# Fitting an antibody Fv to a putative pterin-4-alpha-carbinolamine dehydratase

The binder covers a patch of helices, loops and strand edges, including an acidic loop, a cluster of aromatic side chains and the end of the chain. This surface belongs to the putative pterin-4-alpha-carbinolamine dehydratase of Alkaliphilus metalliredigens.

Target sequence: MNNLAEKKCIPCSLGTPPLSSDEIKRYISQLHEEWKVINDHHLEREFKFKNFKEALSYTNVIGQLAEKEGHHPDMLLSWGKVKITLFTHKIDGLSESDFVFAAKVDKQQSE

Starting Fv: VH: EVQLVESGGGLVQPGGSLKLSCAASGFTSNDYTVNWVRQAPGKGLEWVARIKSETFLYDTYYADSVKDRFTISRDDSKNTAYLQMNNLKTEDTAVYYCARRDYSSPEYLDYWGQGTLVTVSS VL: QTVVTQEPSLTVSPGGTVTLTCGSSTGALKPYKKVNWVQQKPGQAPRGLIGSVHEHLSGTPARFSGSLLGGKAALTLSGVQPEDEAEYYCLLELPGSDVFGGGTKLTVL

In silico complex, binder last:
Amino acid sequence: MNNLAEKKCIPCSLGTPPLSSDEIKRYISQLHEEWKVINDHHLEREFKFKNFKEALSYTNVIGQLAEKEGHHPDMLLSWGKVKITLFTHKIDGLSESDFVFAAKVDKQQSE
Amino acid sequence: EVQLVESGGGLVQPGGSLKLSCAASGFTSNDYTVNWVRQAPGKGLEWVARIKSETFLYDTYYADSVKDRFTISRDDSKNTAYLQMNNLKTEDTAVYYCARRDYSSPEYLDYWGQGTLVTVSS
Amino acid sequence: QTVVTQEPSLTVSPGGTVTLTCGSSTGALKPYKKVNWVQQKPGQAPRGLIGSVHEHLSGTPARFSGSLLGGKAALTLSGVQPEDEAEYYCLLELPGSDVFGGGTKLTVL
């Protein structure tokens, strides 16, 4: 987590293979336990809030992080809930940058 | 019915060793994090150690006050976690609780045992 | 090194309302922080009440509510009962550790 969150999100080239299952296992072990890997394809984590206003505010916090890092999750905003989904669209799968971004989310949550 | 039972506490001299156990029953999955939390007589709760599940490569974490003296471990085949305590000091005297968080369920899961007393006294 | 601060003691009358707070030395707490509340009645093991700032755990009475107030986590008891007399700990989850507050002793008079 500490080391991973300090890395830069590096864009993937088209044609780069997604991370292997073994690589995914090594990365996920460095993240908060609420992150889930779905079908070796994407990360997701759900954050719950008291109301829509708090959820919207958090969506903006993550959006600002995404702009700073140049790596953009899918975000589903609902009343009292934000679901973050991470994968690299160019490769239709997981890259190191997805885990780096998730680690930055974890660091921001702990700070 | 989910249940956590600590055992292995007792009286030990400073510098001695003790191994605590936390036996779980009623869980259907090993995908949970085990924590040890202690409470000195008349004092508040203090987090001691954490071990993550196999999904997280059994990563371990320790409070600074016990680092290098305590070792947390788990045996998923026995549904049991352990806390090996070496070089015990009088300030380690406390009731030791184990607690678990399970992320495989949609509900927040916070299970606590009833605790086991460790007394470190000359 | 993160310090988590709670009121050492508070008193409330039965049926009254009281708010316990939990502050972090590292700055204002945000709604997405992992802040939990734990109750310990005299002579008993701790039990979880609230997770993730506001989420009731199973069996938590409706009179307990979690929130953020002024950058601190808050536990509000409305319609306090005599059996709510206990020590209440907040727990801040960090990447490599957990930090308990010092606990608030709630007296119901």
């Amino acid at each position: 987590m500490n080391n991973l969150a300090e890395k830069k999100c590096i864009p993937c080239s088209l044609g780069t293979p997604p991370l292997s299952s073994d690589e995914i296992k090594r990365y996920i072990s460095q993240l908060h336990e609420e992150w889930k890997v779905i079908n070796d394809h994407h990360l997701e984590r759900e954050f719950k809030f008291k109301n829509f206003k708090e959820a919207l505010s958090y969506t903006n916090v993550i959006g600002q992080l995404a702009e700073k890092e140049g790596h953009h999750p899918d975000m589903l905003l609902s009343w009292g809930k934000v679901k973050i989904t991470l994968f690299t669209h160019k490769i239709d799968g997981l890259s190191e940058s997805d885990f780096v971004f998730a680690a930055k989310v974890d660091k921001q949550q702990s700070e | 019915e989910v249940q956590l039972v600590e055992s292995g506490g007792g009286l030990v001299q400073p510098g001695g060793s003790l191994k605590l156990s936390c036996a779980a029953s009623g869980f259907t999955s090993n995908d949970y994090t085990v924590n040890w939390v202690r409470q000195a007589p008349g004092k508040g709760l203090e987090w001691v150690a954490r071990i993550k599940s196999e999904t997280f490569l059994y990563d371990t974490y320790y409070a600074d006050s016990v680092k290098d003296r305590f070792t947390i471990s788990r045996d998923d085949s026995k549904n049991t976690a352990y806390l090996q305590m070496n070089n015990l000091k009088t300030e380690d005297t406390a009731v030791y609780y184990c607690a678990r968080r399970d992320y495989s369920s949609p509900e927040y899961l916070d299970y606590w045992g009833q605790g086991t007393l460790v007394t470190v006294s000359s | 090194q993160t310090v988590v601060t709670q009121e050492p003691s508070l008193t409330v009358s039965p049926g009254g309302t009281v708010t316990l707070t939990c502050g972090s030395s590292t700055g204002a707490l945000k709604p997405y922080k992992k802040v939990n509340w734990v109750q310990q009645k005299p002579g008993q093991a701790p039990r979880g009440l609230i997770g993730s700032v506001h989420e009731h755990l199973s069996g938590t009475p409706a009179r307990f509510s979690g929130s953020l107030l002024g950058g601190k986590a808050a536990l509000t008891l409305s319609g306090v009962q005599p059996e709510d007399e206990a020590e209440y700990y907040c727990l801040l989850e960090l990447p490599g550790s957990d930090v308990f507050g010092g606990g608030t002793k709630l007296t119901v008079l």

Every structure and effect on binding here is a computed estimate, presumably reasonable but never measured. Binder residues are marked VH or VL, and unmarked residues belong to the target. Numbering is sequential along each chain and follows no antibody scheme. Each step modifies the incumbent, the best design so far.

## Step 1: VL 34, 54 and 98

VL lysine 34 to leucine, VL histidine 54 to phenylalanine and VL aspartate 98 to glutamate come together. The lysine forms a salt bridge with Glu34, the histidine hydrogen-bonds to the backbone of Lys48 and Phe49, and the aspartate has no stable contact.

The design ranks about level, so the start remains the incumbent. Those polar bonds disappear, but both replacements keep their packing, and new backbone bonds from VH Lys52 may compensate.

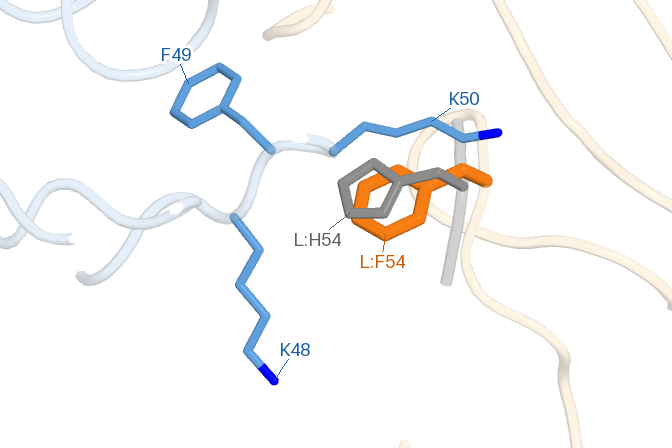
VL histidine 54 (gray) to phenylalanine (orange), with target Lys48, Phe49 and Lys50 in blue. These views use one predicted model apiece and draw its polar contacts as dashes; the description keeps to bonds found in a majority of the models.

## Step 2: VL 31

VL proline 31 to tryptophan replaces a compact ring resting against Phe49 and Glu54. The modelled interaction gets weaker. No reliable pose emerges, perhaps because the indole is too bulky.

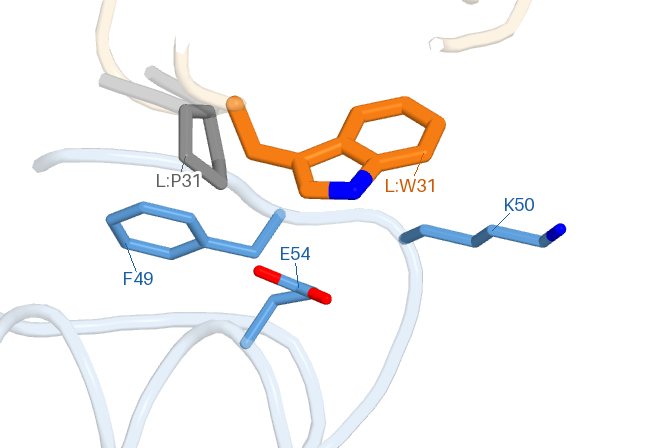
VL proline 31 to tryptophan, beside Phe49, Lys50 and Glu54.

## Step 3: VL 33, 34 and 93

This step combines VL lysine 33 to histidine, VL lysine 34 to leucine and VL glutamate 93 to arginine. The first lysine bonds to the backbone of Gln109 and Glu111, the second pairs with Glu34, and the glutamate lies near the similarly charged Glu33.

The variant ranks lower. Its placement is uncertain, and no single substitution can be blamed.

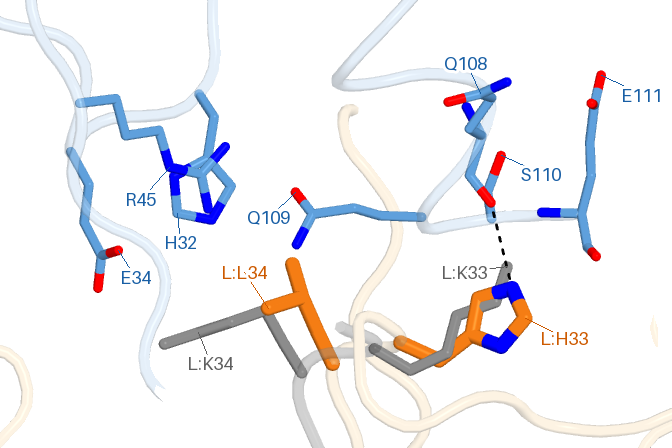
VL lysine 33 to histidine and VL lysine 34 to leucine, near Glu34, Gln109 and Glu111.

## Step 4: VL 33

VL lysine 33 to histidine now comes alone, changing the residue that holds the backbone of Gln109 and Glu111. The modelled interaction gets much stronger, and this becomes the incumbent.

The histidine bonds to the backbone of Gln108 and Glu111 while still lying against Gln109. Elsewhere, VH Lys52 trades its Glu33 salt bridge for backbone bonds to Ser29 and Leu31. A short, rigid imidazole plausibly holds the target's tail more precisely than a flexible lysine.

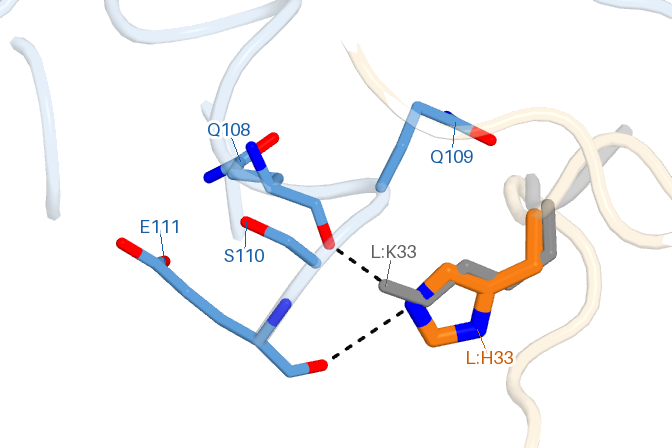
VL lysine 33 to histidine, beside Gln108 through Glu111.

## Step 5: VH 33 and 56, VL 55

The substitutions are VH threonine 33 to serine, VH phenylalanine 56 to tyrosine and VL glutamate 55 to asparagine. The threonine bonds to Glu33, the phenylalanine covers Ile28, Ser29 and Glu33, and the glutamate grazes Lys48.

The combination ranks lower. Serine keeps the bond but loses packing, tyrosine adds backbone bonds to Glu33 and Trp35, and asparagine makes no lasting contact. Lost packing may outweigh the added bonds.

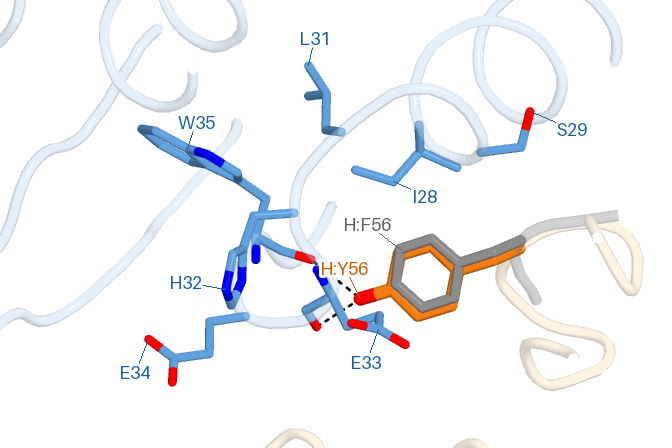
VH phenylalanine 56 to tyrosine, near Ile28, Glu33 and Trp35.

## Step 6: VH 55

VH threonine 55 to serine removes a methyl group from a residue that just brushes Ile28. The design ranks slightly higher and is carried forward. Serine skims Lys25 and Ile28, contacts too faint to explain the gain.

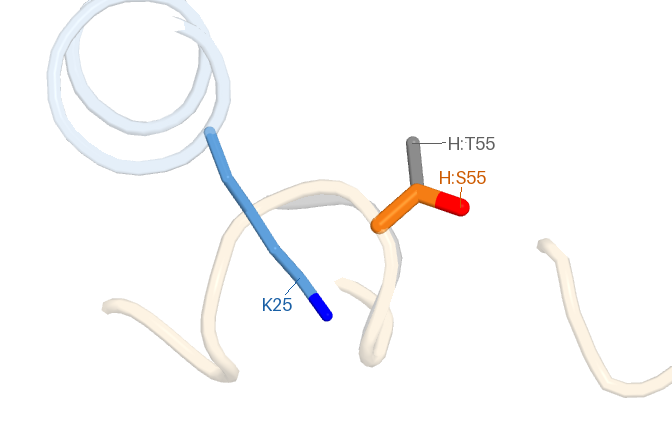
VH threonine 55 to serine, beside Lys25.

## Step 7: VH 56

VH phenylalanine 56 to histidine changes the ring lying on Ile28, Ser29 and Glu33. The modelled interaction holds steady, and the incumbent stays. Histidine keeps that packing and bonds to the Ile28 backbone, suggesting that a smaller ring suffices.

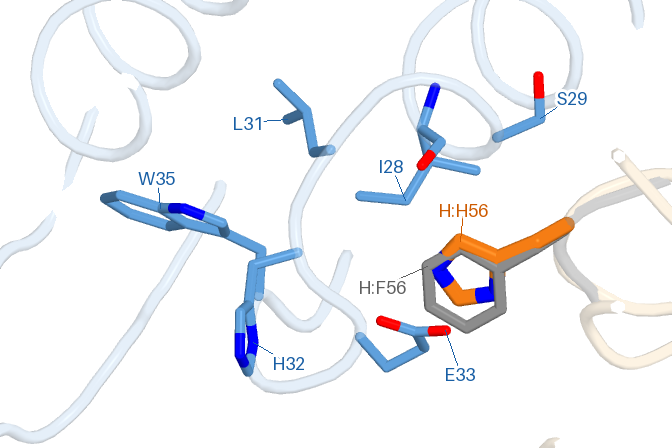
VH phenylalanine 56 to histidine, near Ile28, Ser29 and Glu33.

## Step 8: VH 56

VH phenylalanine 56 to tyrosine adds a hydroxyl to the same ring on the same patch. This variant ranks lower. The packing persists, and the hydroxyl bonds to Lys36 and the backbone of Glu33 and Trp35. These contacts do not explain the loss, although taking a hydroxyl out of water carries a cost.

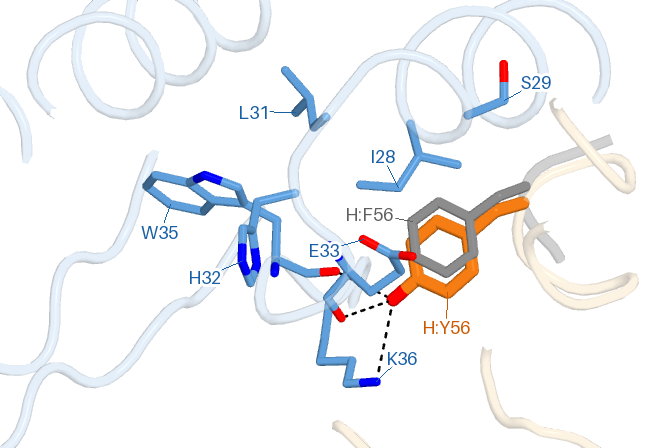
VH phenylalanine 56 to tyrosine, near Glu33, Trp35 and Lys36.

## Step 9: VL 95

VL proline 95 to glutamate alters a CDR-L3 residue resting on Gln109. The modelled interaction gets far weaker, with no dependable pose. Proline may brace the loop, and an added negative charge may suit the target's acidic tail poorly.

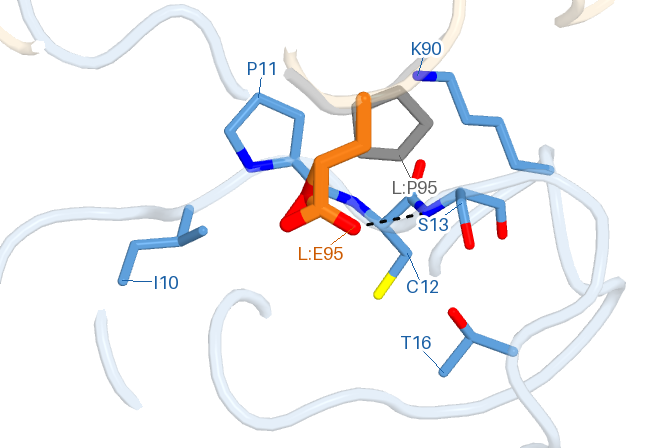
VL proline 95 to glutamate, with the old binder overlaid on the new pose, near Ile10, Cys12 and Lys90.

## Step 10: VH 56 and 109, VL 56

VH phenylalanine 56 to tyrosine joins VH leucine 109 to lysine and VL histidine 56 to arginine. Only the phenylalanine steadily touches the target, at Ile28, Ser29 and Glu33. The design ranks higher, and all three substitutions enter the incumbent.

Tyrosine repeats its step 8 bonds, while VH Tyr108 gains one to Glu34. Because tyrosine alone ranks lower, one or both companions presumably matter, though neither makes stable contact. They might adjust the loops or complement the target's acidic residues from a distance.

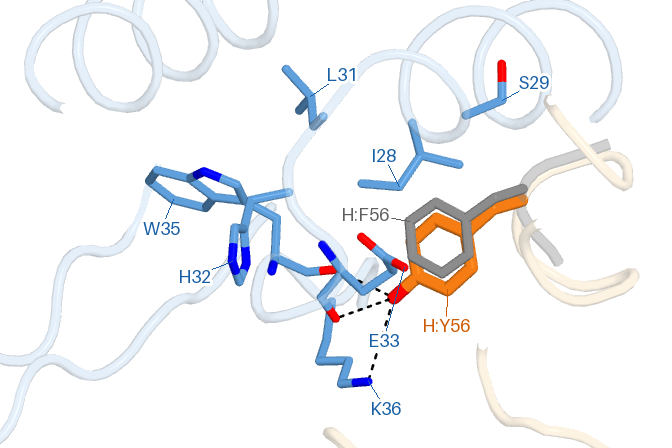
VH phenylalanine 56 to tyrosine, beside Ile28, Glu33, Trp35 and Lys36.

## Step 11: VH 52, VL 34 and 54

VH lysine 52 to arginine accompanies VL lysine 34 to leucine and VL histidine 54 to phenylalanine. The old residues respectively bond to the backbone of Ser29 and Leu31, pair with Glu34, and lean on Phe49 and Lys50.

The result ranks far lower and cannot be placed confidently. Step 1 tolerates both VL substitutions, which casts suspicion on the arginine, although the background differs.

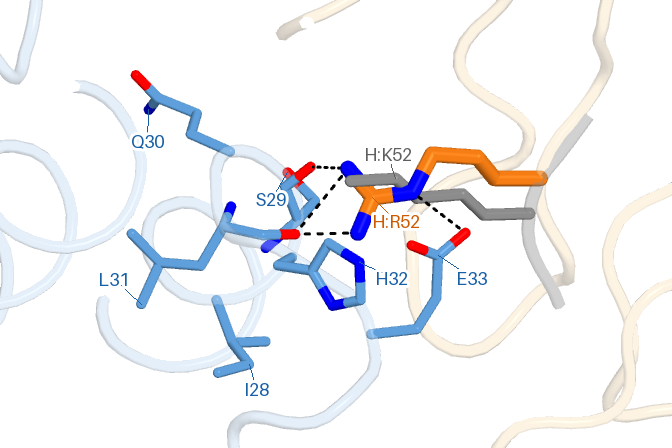
VH lysine 52 to arginine, near Ser29, Leu31 and Glu33.

## Step 12: VH 103

VH tyrosine 103 to lysine replaces a CDR-H3 ring spread across His32, Glu33 and Glu34. The modelled interaction gets much weaker. Lysine bonds to the Glu33 backbone but packs against that residue alone and approaches the positive Lys36. Despite its acidity, this loop seems to prefer broad aromatic cover here.

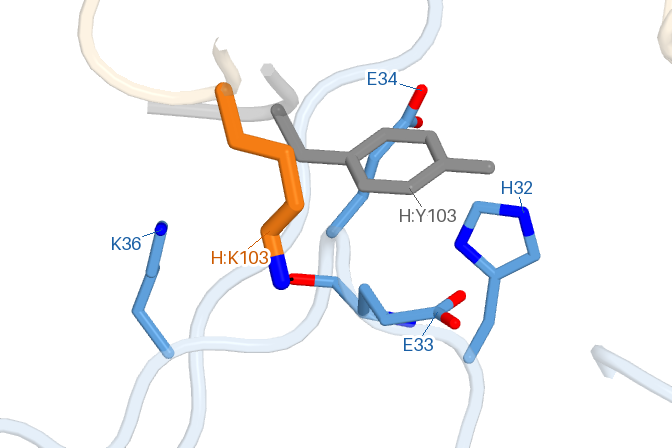
VH tyrosine 103 to lysine, beside His32, Glu33, Glu34 and Lys36.

## Step 13: VH 56

VH tyrosine 56 to histidine exchanges the ring whose hydroxyl reaches Glu33, Trp35 and Lys36. The ranking is essentially unchanged, so tyrosine stays. Histidine loses those bonds yet still covers Ile28, Ser29 and Glu33, implying that packing is this position's main contribution.

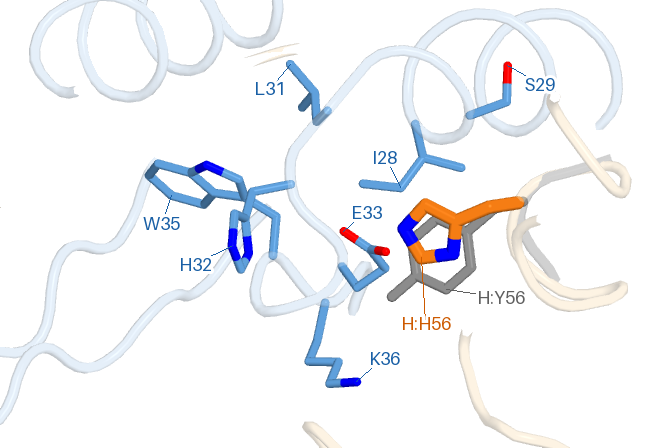
VH tyrosine 56 to histidine, near Ile28, Ser29 and Glu33.

## Step 14: VH 57

VH leucine 57 to serine shortens a side chain lying along Lys25, Arg26 and Ser29. The design ranks slightly lower. Serine bonds to the Lys25 backbone, which probably repays only part of the packing lost on this helix.

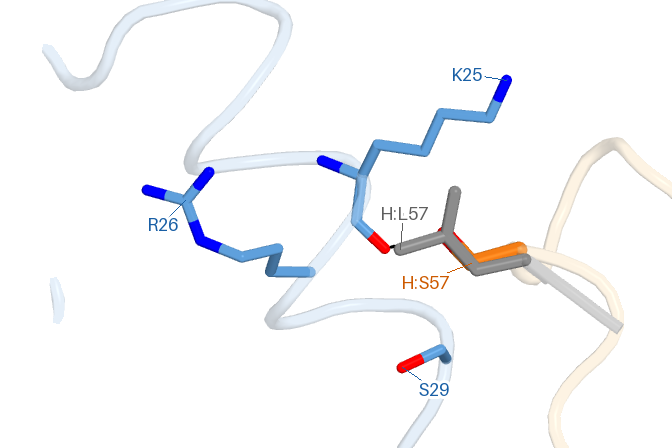
VH leucine 57 to serine, beside Lys25, Arg26 and Ser29.

## Step 15: VH 57 and 103, VL 31

VH leucine 57 to threonine, VH tyrosine 103 to valine and VL proline 31 to tryptophan alter the contacts around Lys25, Glu33 and Phe49, respectively. The modelled interaction gets far weaker, and the pose is unreliable. Each position has already proved sensitive, so several losses may combine.

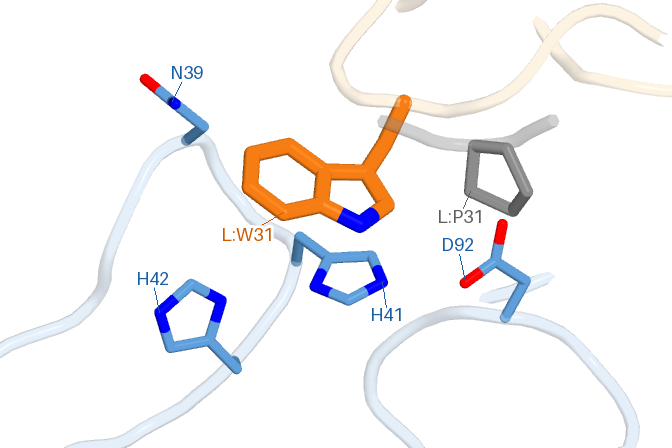
VL proline 31 to tryptophan, with the old binder overlaid on the new pose, near Asn39, His41 and His42.

## Step 16: VL 93

VL glutamate 93 to serine changes a residue that now hydrogen-bonds to His32. The variant ranks far lower. There is no trustworthy pose to inspect, but serine is probably too short to preserve the bond.

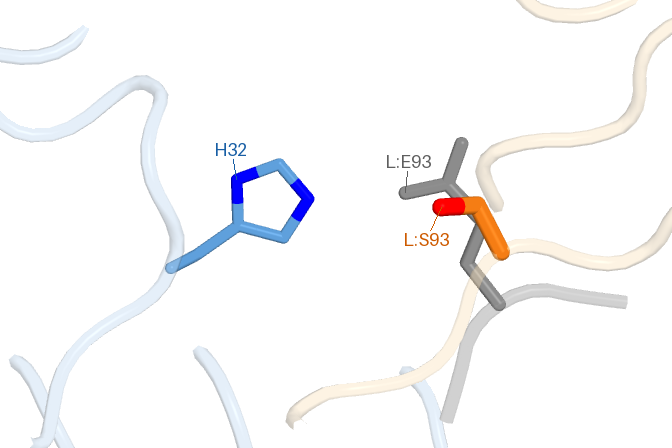
VL glutamate 93 to serine, beside His32.

## Step 17: VL 54

VL histidine 54 to tyrosine enlarges the ring against Phe49 and Lys50. The modelled interaction is about as strong as before, and histidine stays. Tyrosine keeps Lys50 but leaves Phe49 to pack against and bond with Glu54, apparently an even trade.

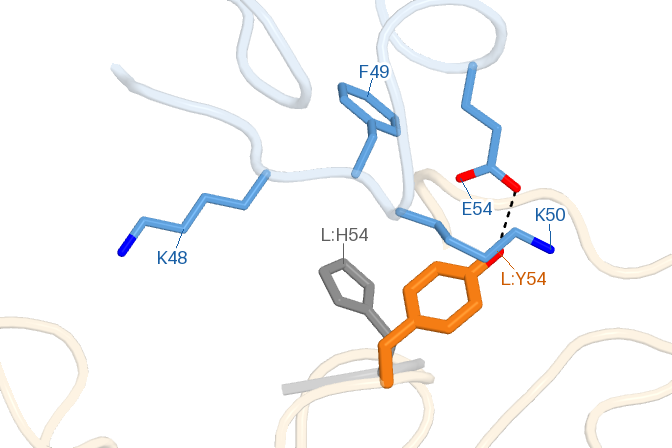
VL histidine 54 to tyrosine, near Phe49, Lys50 and Glu54.

## Step 18: VL 33, 34 and 95

VL histidine 33 to serine, VL lysine 34 to glutamine and VL proline 95 to leucine arrive together. The histidine grips the tail's backbone, the lysine pairs with Glu34, and the proline lightly touches the final helix.

The design ranks lower. Serine only grazes the tail, glutamine bonds to His32, and the leucine's backbone bonds to Ser110. These contacts probably cannot replace the histidine's bonds and the salt bridge.

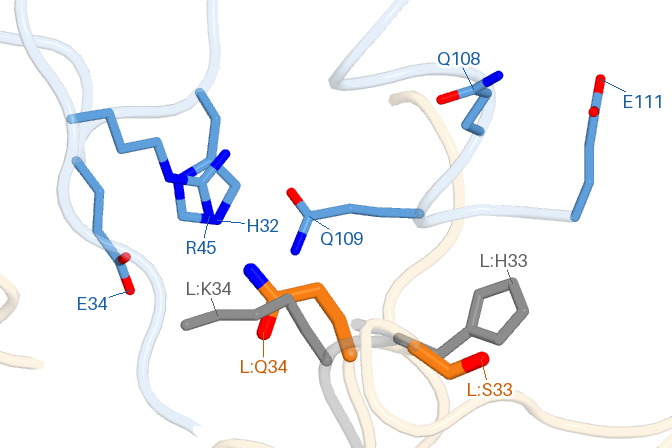
VL histidine 33 to serine and VL lysine 34 to glutamine, near His32, Glu34 and Gln109.

## Step 19: VL 31

VL proline 31 to isoleucine puts a branched side chain where proline meets Phe49 and Glu54. The modelled interaction gets much weaker. Isoleucine contacts Glu54, Ser57 and Tyr58, while VL Tyr32 loses Phe49 and VL His33 loses its Gln108 bond. As tryptophan also ranks lower, proline likely provides both a compact fit and the shape of CDR-L1.

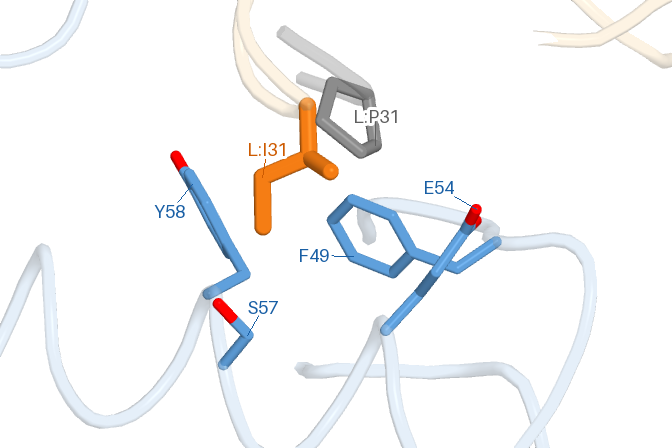
VL proline 31 to isoleucine, beside Phe49, Glu54, Ser57 and Tyr58.

## The resulting design and the target's preferences

The best design comes from step 10 and ranks far higher than the start. It carries VL lysine 33 to histidine, VH threonine 55 to serine, VH phenylalanine 56 to tyrosine, VH leucine 109 to lysine and VL histidine 56 to arginine.

Final Fv: VH: EVQLVESGGGLVQPGGSLKLSCAASGFTSNDYTVNWVRQAPGKGLEWVARIKSESYLYDTYYADSVKDRFTISRDDSKNTAYLQMNNLKTEDTAVYYCARRDYSSPEYKDYWGQGTLVTVSS VL: QTVVTQEPSLTVSPGGTVTLTCGSSTGALKPYHKVNWVQQKPGQAPRGLIGSVHERLSGTPARFSGSLLGGKAALTLSGVQPEDEAEYYCLLELPGSDVFGGGTKLTVL

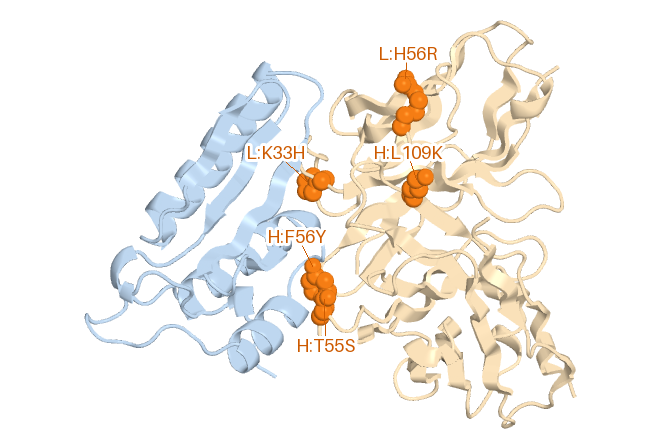
The final complex, with the target pale blue, the binder pale orange and the substituted side chains as orange spheres.

At the target's tail, the predictions favor VL His33 bonding to the backbone, with VL Pro31 and VL Tyr32 seated on nearby Phe49. Around the acidic loop, they favor aromatic cover from VH Tyr103 and a carboxylate at VL 93 reaching His32. Keeping VH Lys52 for its backbone bonds and VL Lys34 for its salt bridge looks prudent, though neither is tested alone.

The helix around Ser29 appears to suit a ring at VH 56 and, mildly, leucine at VH 57. Histidine serves at VH 56, where tyrosine ranks higher only alongside VH Lys109 and VL Arg56. VL 54 accepts different rings.

The predictions disfavor replacing VL Pro31, putting glutamate at VL 95, shortening VL Glu93, or giving up broad packing for an extra charge or hydrogen bond.